# Designing an antibody Fv against a KTSC domain protein

The target is a KTSC domain-containing protein from Salsuginibacillus: MNQNYEPMGSSQIQEVKYDKRTRTLYVKMKNGKTYIHYDVPELEHVSLQSNSEQENYYLTHIYDSYRMRTIEP

The starting Fv is: VH: EVQLVESGGGLVQPGGSLRLSCAASGFTFSVIIDHWVRQAPGKGLEWVAYINNYDGNAYYADSVKGRFTISADTSKNTAYLQMNSLRAEDTAVYYCARIVLTLGNPGQIHEYWGQGTLVTVSS VL: DIQMTQSPSSLSASVGDRVTITCRASQSISYALAWYQQKPGKAPKLLIYSADTLASGVPSRFSGSRSGTDFTLTISSLQPEDFATYYCQQRWRYSPYTFGQGTKVEIK

Backbone model:
Amino acid sequence: MNQNYEPMGSSQIQEVKYDKRTRTLYVKMKNGKTYIHYDVPELEHVSLQSNSEQENYYLTHIYDSYRMRTIEP
Amino acid sequence: EVQLVESGGGLVQPGGSLRLSCAASGFTFSVIIDHWVRQAPGKGLEWVAYINNYDGNAYYADSVKGRFTISADTSKNTAYLQMNSLRAEDTAVYYCARIVLTLGNPGQIHEYWGQGTLVTVSS
Amino acid sequence: DIQMTQSPSSLSASVGDRVTITCRASQSISYALAWYQQKPGKAPKLLIYSADTLASGVPSRFSGSRSGTDFTLTISSLQPEDFATYYCQQRWRYSPYTFGQGTKVEIK
Repeated sequence: MNQNYEPMGSSQIQEVKYDKRTRTLYVKMKNGKTYIHYDVPELEHVSLQSNSEQENYYLTHIYDSYRMRTIEP
Repeated sequence: EVQLVESGGGLVQPGGSLRLSCAASGFTFSVIIDHWVRQAPGKGLEWVAYINNYDGNAYYADSVKGRFTISADTSKNTAYLQMNSLRAEDTAVYYCARIVLTLGNPGQIHEYWGQGTLVTVSS
Repeated sequence: DIQMTQSPSSLSASVGDRVTITCRASQSISYALAWYQQKPGKAPKLLIYSADTLASGVPSRFSGSRSGTDFTLTISSLQPEDFATYYCQQRWRYSPYTFGQGTKVEIK
């Protein structure tokens, strides 16, 4: 059962997508910017999605641990 | 201006306890990781512990696990290292460091260090 | 624990030299690697994070690179203020962080 109880009022993340085939994580921010992280294990994506504090998890476990590129809106 | 100031170091006998403080000033509200790194005289850097100030999770080096406790008081913008059952090999300069991670525009890592506080464990 | 093997332990160089320092991780850490500079009596200073991203305020003569589990810090043209000890640190999943043993860069 999925629950949307996240205290996400301060979160800057709008949407997270993961392409399992390419192992690529897309993190779309509320300001329209997208961060792209390469070679991200599927388990890391699962951990991100299941974490009640997604923004904190992303910043502390993913942001500076995987190669990153950005797409501007 | 962002500053980190360590305090609480000193001379203590083996088996004793000390509590180190790392007071921060000038920080904006953002996700903050506090960690402690020590350096024995003439030696390299050794990571000791960190705490994620957002969720309170803490992690420790095996050499200090069970004896040291890291904590933070976000209302005082201060991190602490409680050191119990001190041993001679814990003698070192203890640095606090803070990683400030922002998702603002753009997300950036900033890292700040104190100047260290000396802990001497000796009979 | 993830071990970081840093080499060389020391080197002598002249102003203007290109200096290369390497670290090897005992397992994959992706890009979770930082480089620090430390001068005697001072706290470490972050130079590079995410293996190849220059920290704010750090001169562009410093650069980092990754090839698998091998990481390199390069100083393209050594300056007098660059004589210091350099450390790599892995930050893989924040548990535990591990430093290399350090590389002392001395004036020739």

Binder residues carry HC (heavy chain) or LC (light chain), and all others belong to the target. Numbering is sequential along each chain.

The site centres on a helical stretch, E55 to H61, and the following loop, Y63 to R67, with M29, Y35 and E44 nearby. Structures and binding effects alike are predicted from computer models, not measured. Each trial builds on the current lead, initially the starting Fv.

## Trial 1: LC Y49->D

LC Y49, in the framework, grazes D64. In what direction, if any, would aspartate move binding?

Prediction: Downward. No reliable pose emerges, but a negative charge beside D64 may be repelled.

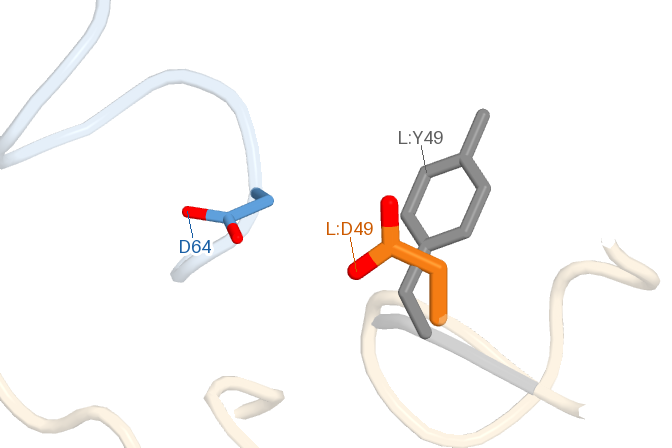
LC Y49->D laid onto the earlier pose near D64, with the old side chain gray, the new one orange and the target blue. Only one of the repeated predictions is pictured each time, with dashes for its possible hydrogen bonds; the text goes by what most predictions agree on, which may be fewer bonds.

## Trial 2: HC Y54->E + HC G107->A + LC Y31->S + LC R91->N

HC Y54 lies against E53 and N56, and the HC G107 backbone hydrogen-bonds to Y35 and Y63. LC Y31 pairs backbones with S65 and rests on Y66 and R67, while LC R91 forms a salt bridge with D64. Would this variant outcompete the current lead?

Prediction: No, it would lose by a wide margin. Its pose is uncertain. Removing aromatic packing and a salt bridge together is plausibly costly, though no single replacement can be blamed.

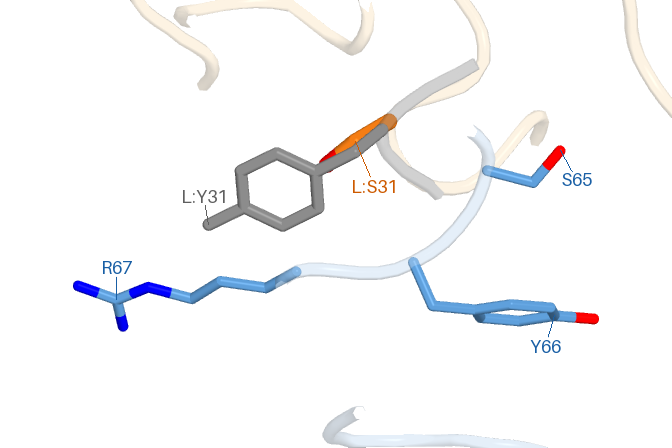
LC Y31->S laid onto the earlier pose, with S65, Y66 and R67.

## Trial 3: HC D55->N + HC L101->R + LC Y49->W + LC S50->P

HC D55 brushes N56, HC L101 presses against L59, LC Y49 grazes D64, and LC S50 hydrogen-bonds to the D64 backbone. Suppose these replacements were introduced. What would happen to binding?

Prediction: It would probably weaken. No dependable pose shows why, but arginine brings charge to a hydrophobic contact, and proline cannot donate serine's hydrogen bond.

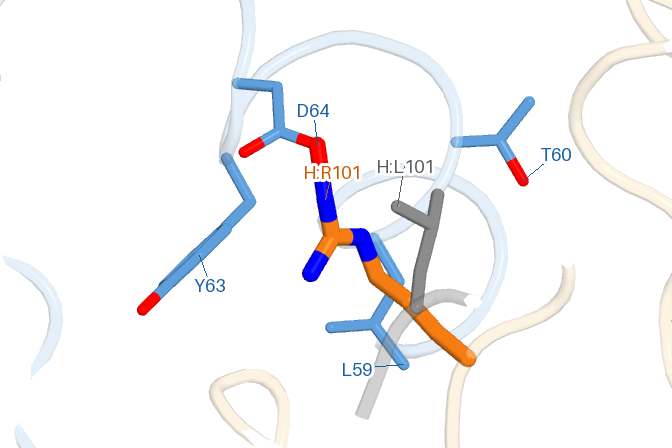
HC L101->R with L59, T60, Y63 and D64.

## Trial 4: HC T102->D + HC G104->R + HC N105->F + LC S50->E

In CDR-H3, HC T102 has no stable contact, HC G104 skims Y35, and HC N105 skims N31 and K33. LC S50, in CDR-L2, hydrogen-bonds to D64. Is this set good or bad news for binding?

Prediction: Bad news, as binding suffers. The pose is unresolved. Glutamate near D64 is one suspect, but the CDR-H3 changes could also contribute.

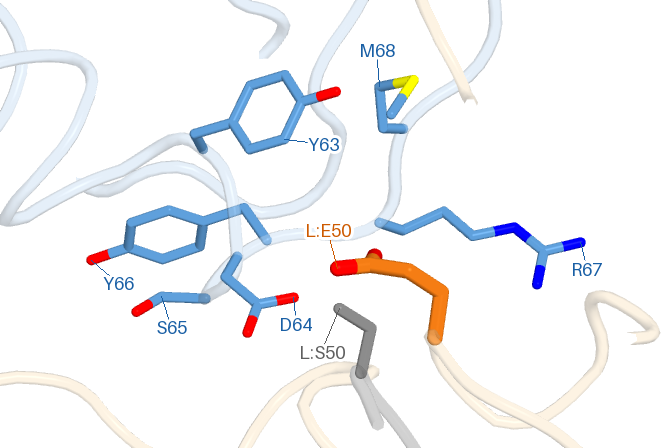
LC S50->E with target residues Y63 through M68.

## Trial 5: HC N105->Q

HC N105 only lightly meets N31 and K33. Which way, if any, would a longer amide move binding?

Prediction: Neither way, so the starting Fv remains the current lead. Glutamine brushes K33 and Y35, apparently trading one marginal contact for another.

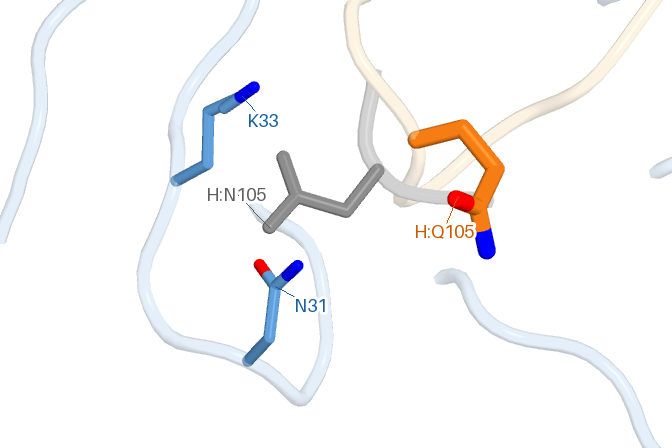
HC N105->Q beside N31 and K33.

## Trial 6: HC N52->L

HC N52, in CDR-H2, hydrogen-bonds to N56 on the helix. Would the leucine variant outcompete the current lead?

Prediction: Yes, plausibly by a large margin, and the replacement is carried forward. Leucine gives up the hydrogen bond and only grazes H61, but HC Y54 now packs against H61 and LC R93 hydrogen-bonds to Y66. A nonpolar side chain may cost less to shield from water here and let its neighbours settle better. Its own contacts do not explain so large a gain.

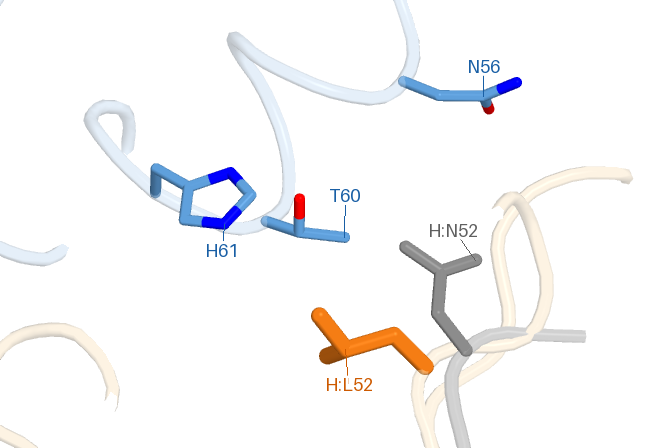
HC N52->L with N56, T60 and H61.

## Trial 7: LC R93->L

LC R93, in CDR-L3, makes a salt bridge with E44 and a hydrogen bond to Y66. Suppose leucine took its place. What would happen to binding?

Prediction: It would probably weaken. Leucine rests on H61 but makes neither polar interaction, and a greasy side chain may be a poor neighbour for the charged E44.

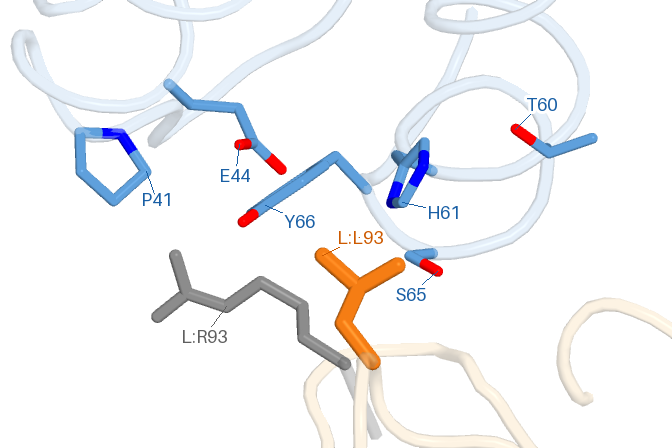
LC R93->L with E44, H61 and Y66.

## Trial 8: LC W92->M

LC W92, also in CDR-L3, lies against Y66. Is methionine good or bad news here?

Prediction: Bad news, since binding drops. Methionine finds no lasting contact. HC P106 gains packing against Y35, and LC R93 against H61 and S65, but these apparently cannot make up for tryptophan's broad aromatic face.

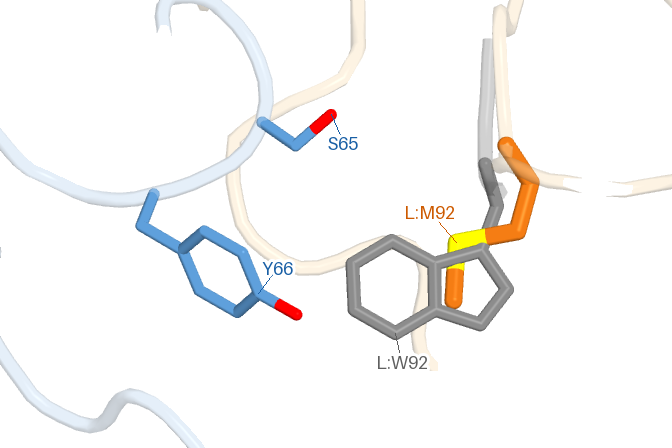
LC W92->M beside S65 and Y66.

## Trial 9: HC L101->Y

HC L101, in CDR-H3, sits against L59. In what direction, if any, would tyrosine move binding?

Prediction: Upward, and it joins the current lead. Tyrosine keeps the L59 contact and also reaches T60, so the larger ring probably helps by covering more of the helix.

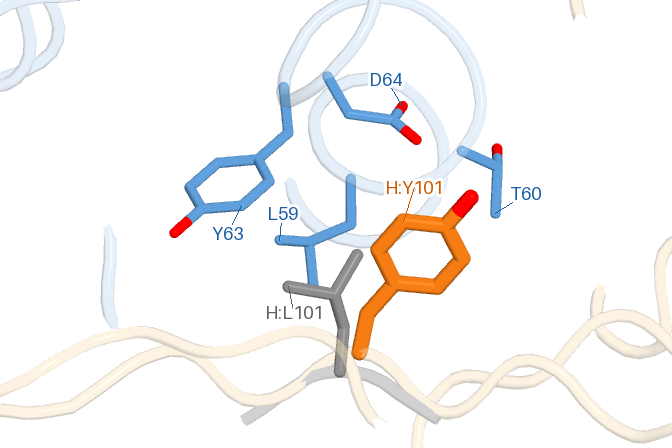
HC L101->Y with L59, T60, Y63 and D64.

## Trial 10: HC L52->I + HC L103->I + HC P106->S + HC G107->I

HC L52 skims T60 and H61. In CDR-H3, HC L103 leans on E55, HC P106 has no consistent partner, and the HC G107 backbone hydrogen-bonds to Y63. Would this variant outcompete the current lead?

Prediction: Yes, plausibly it would, and all four replacements are kept. HC I52 packs against T60, HC I103 meets Q12, M29, E55 and L59, and HC S106 brushes K33 and Y35. HC I107 nestles among Y35, Y58, L59 and Y63, with its backbone hydrogen-bonded to Y35. HC N105 also gains a backbone hydrogen bond with N31.

Filling a largely aromatic patch where glycine offers no side chain is an appealing explanation, but the credit belongs to the set.

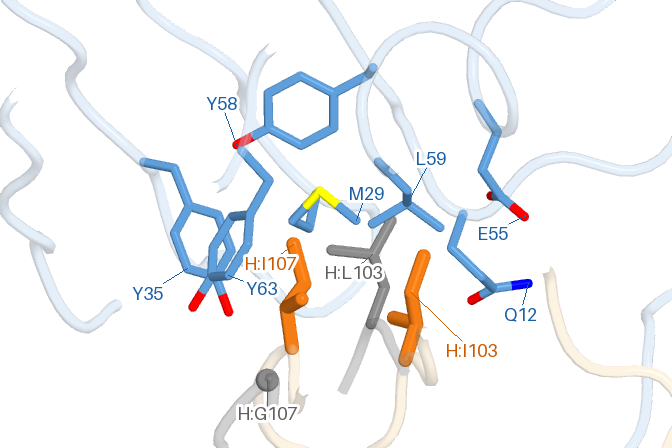
HC L103->I + HC G107->I with Q12, M29, Y35, E55, Y58, L59 and Y63.

## Trial 11: HC F29->S

HC F29, in CDR-H1, has no regular contact with the target. Suppose it became serine. What would happen to binding?

Prediction: Probably little change, and the replacement is not kept. Serine does not engage the target either, which likely explains the tolerance.

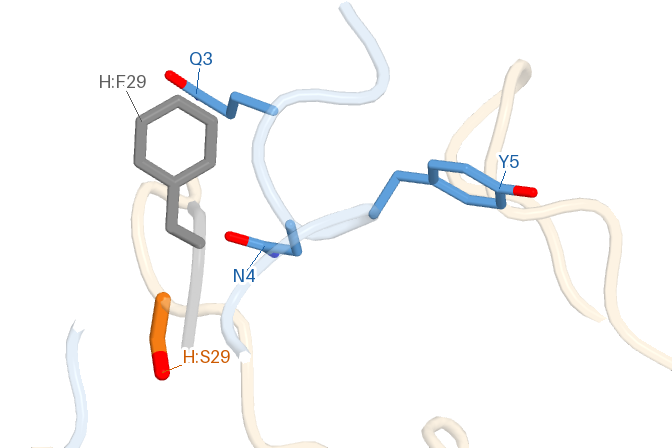
HC F29->S with Q3, N4 and Y5.

## Trial 12: LC R93->S

LC R93 now touches H61 as well as bonding with E44 and Y66. Is serine good or bad news for binding?

Prediction: It is neutral news, and arginine stays. Serine retains only the H61 contact, so the salt bridge looks dispensable in this design. Leucine's penalty may therefore reflect its nonpolar bulk, or the earlier design in which it is tested.

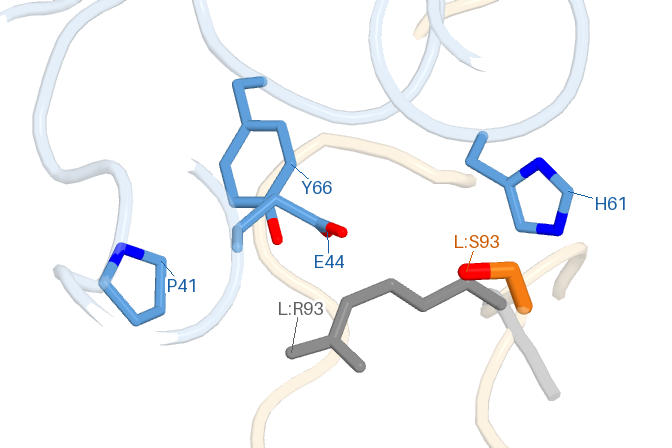
LC R93->S with P41, E44, H61 and Y66.

## Trial 13: LC I29->V

LC I29, in CDR-L1, just reaches S65. Which way, if any, would the smaller valine move binding?

Prediction: Binding stays put, as does the current lead. Valine still grazes S65. LC Y94 loses its hydrogen bond to Y57 and its packing against H61, which suggests that these are not decisive.

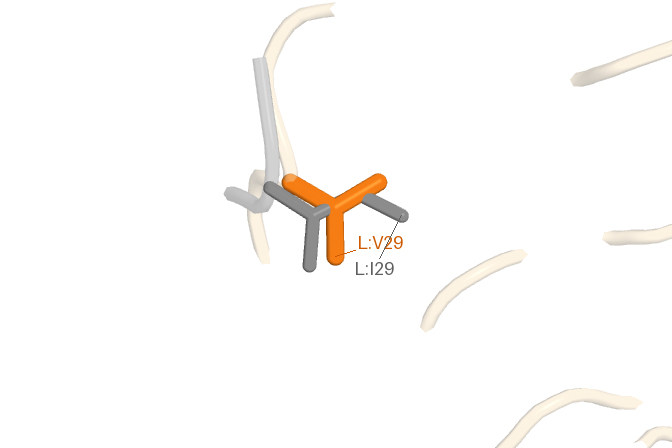
LC I29->V, with no target residue near enough to draw.

## Trial 14: HC F29->W + HC S106->Y + HC I107->L + LC Y49->R

HC F29 lacks a stable contact, HC S106 brushes K33 and Y35, HC I107 sits among Y35, Y58, L59 and Y63, and LC Y49 grazes D64. Would this variant outcompete the current lead?

Prediction: No, plausibly it would lose. HC L107 keeps L59 and Y63 but lets go of Y35 and Y58. HC Y106 only skims K33, and HC W29 stays unengaged. LC R49 gains a salt bridge with D64, while HC I109 loses its packing there. Leucine's branching may fit the aromatic patch less well, though this trial does not isolate it.

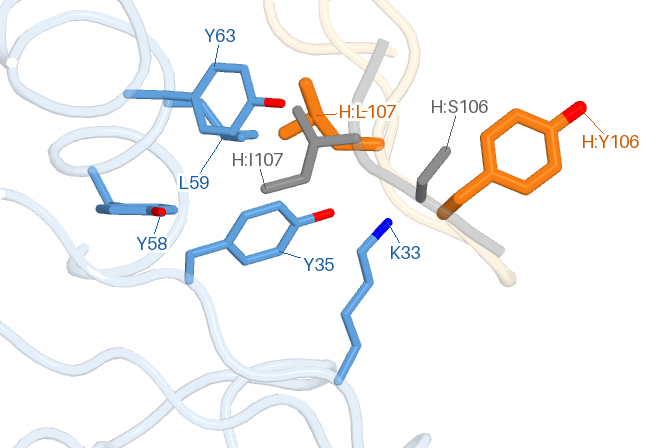
HC I107->L + HC S106->Y with K33, Y35, Y58, L59 and Y63.

## Trial 15: HC N105->D

HC N105 makes backbone hydrogen bonds with N31 and K33. Suppose aspartate were introduced. What would happen to binding?

Prediction: Probably very little, so asparagine remains. The K33 bond goes but the N31 bond persists, presumably because a backbone interaction depends little on the side chain.

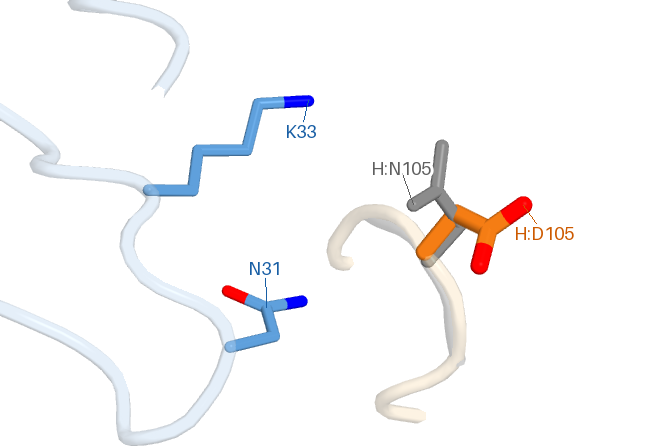
HC N105->D beside N31 and K33.

## Trial 16: HC N57->Q

HC N57, in CDR-H2, has no persistent partner on the target. Is glutamine good or bad news?

Prediction: Neither, and the current lead stands. The longer amide also finds no partner, so it likely has little to add.

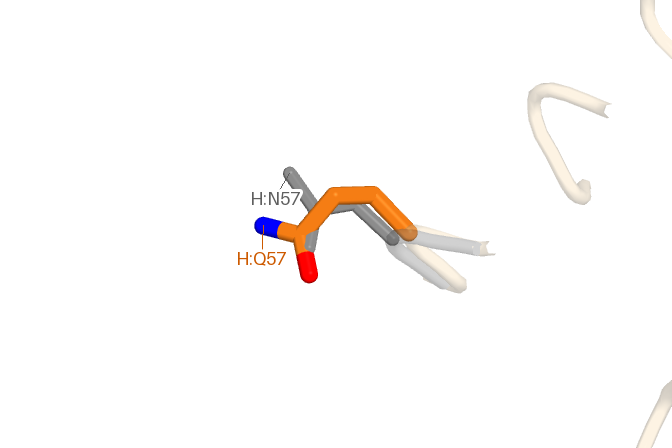
HC N57->Q, with no target residue close enough to show.

## Trial 17: LC S50->D

LC S50 rests against D64 and hydrogen-bonds to its backbone. In what direction, if any, would aspartate move binding?

Prediction: Downward. Aspartate still touches D64 but loses the hydrogen bond, and new contacts from HC Y101 to Y63 and D64 do not compensate. Losing the hydroxyl donor and pairing like charges are the likely costs. Proline and glutamate, tried here in losing combinations, also lack that donor.

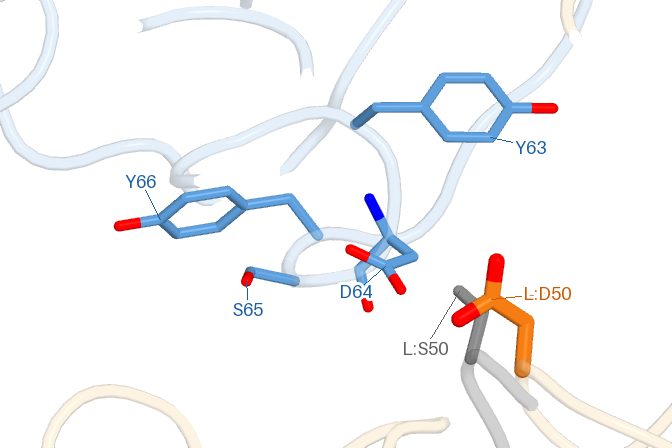
LC S50->D with Y63, D64, S65 and Y66.

## Trial 18: HC N105->Y

HC N105 holds N31 and K33 through backbone hydrogen bonds. Would the tyrosine variant outcompete the current lead?

Prediction: Plausibly not; they look evenly matched, and asparagine stays. Tyrosine keeps the N31 bond, drops K33, and both packs against and hydrogen-bonds to E72. That contact, near the target's C-terminus, may be too mobile to add much.

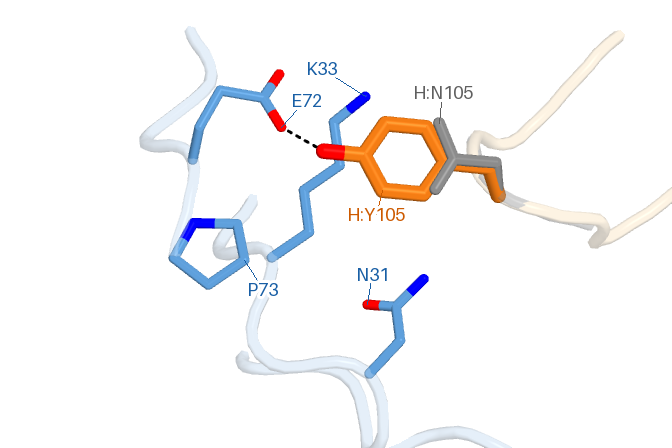
HC N105->Y with N31, K33, E72 and P73.

## The final design

The best design overall comes from trial 10: VH: EVQLVESGGGLVQPGGSLRLSCAASGFTFSVIIDHWVRQAPGKGLEWVAYIINYDGNAYYADSVKGRFTISADTSKNTAYLQMNSLRAEDTAVYYCARIVYTIGNSIQIHEYWGQGTLVTVSS VL: DIQMTQSPSSLSASVGDRVTITCRASQSISYALAWYQQKPGKAPKLLIYSADTLASGVPSRFSGSRSGTDFTLTISSLQPEDFATYYCQQRWRYSPYTFGQGTKVEIK

It differs from the start by HC N52->I + HC L101->Y + HC L103->I + HC P106->S + HC G107->I. It is predicted to bind far better than the starting Fv, through a confidently modelled interface.

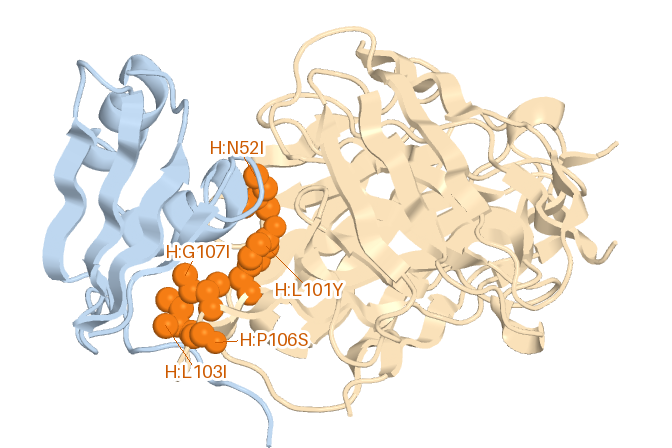
The final complex, with the target pale blue, the binder pale orange and the side chains changed from the start as orange spheres.

## What does this target want from a binder?

The predictions favor hydrophobic coverage of the helix and its surroundings. That means a branched nonpolar residue at HC 52 near T60, and tyrosine at HC 101 over L59 and T60. Isoleucines at HC 103 and HC 107, supported only as part of a set, extend this coverage to M29, Y35, Y58 and Y63.

Along the target's loop, they favor a small hydrogen-bond donor at LC 50 for the D64 backbone and tryptophan at LC 92 against Y66. LC Y31 also lines this loop, though it is never tested alone. HC 29, HC 57, HC 105 and LC 29 tolerate the single replacements tried, and LC 93 accepts arginine or serine.

The predictions argue against aspartate at LC 49 or LC 50 beside D64, against giving up the aromatic ring at LC 92, and against leucine at LC 93.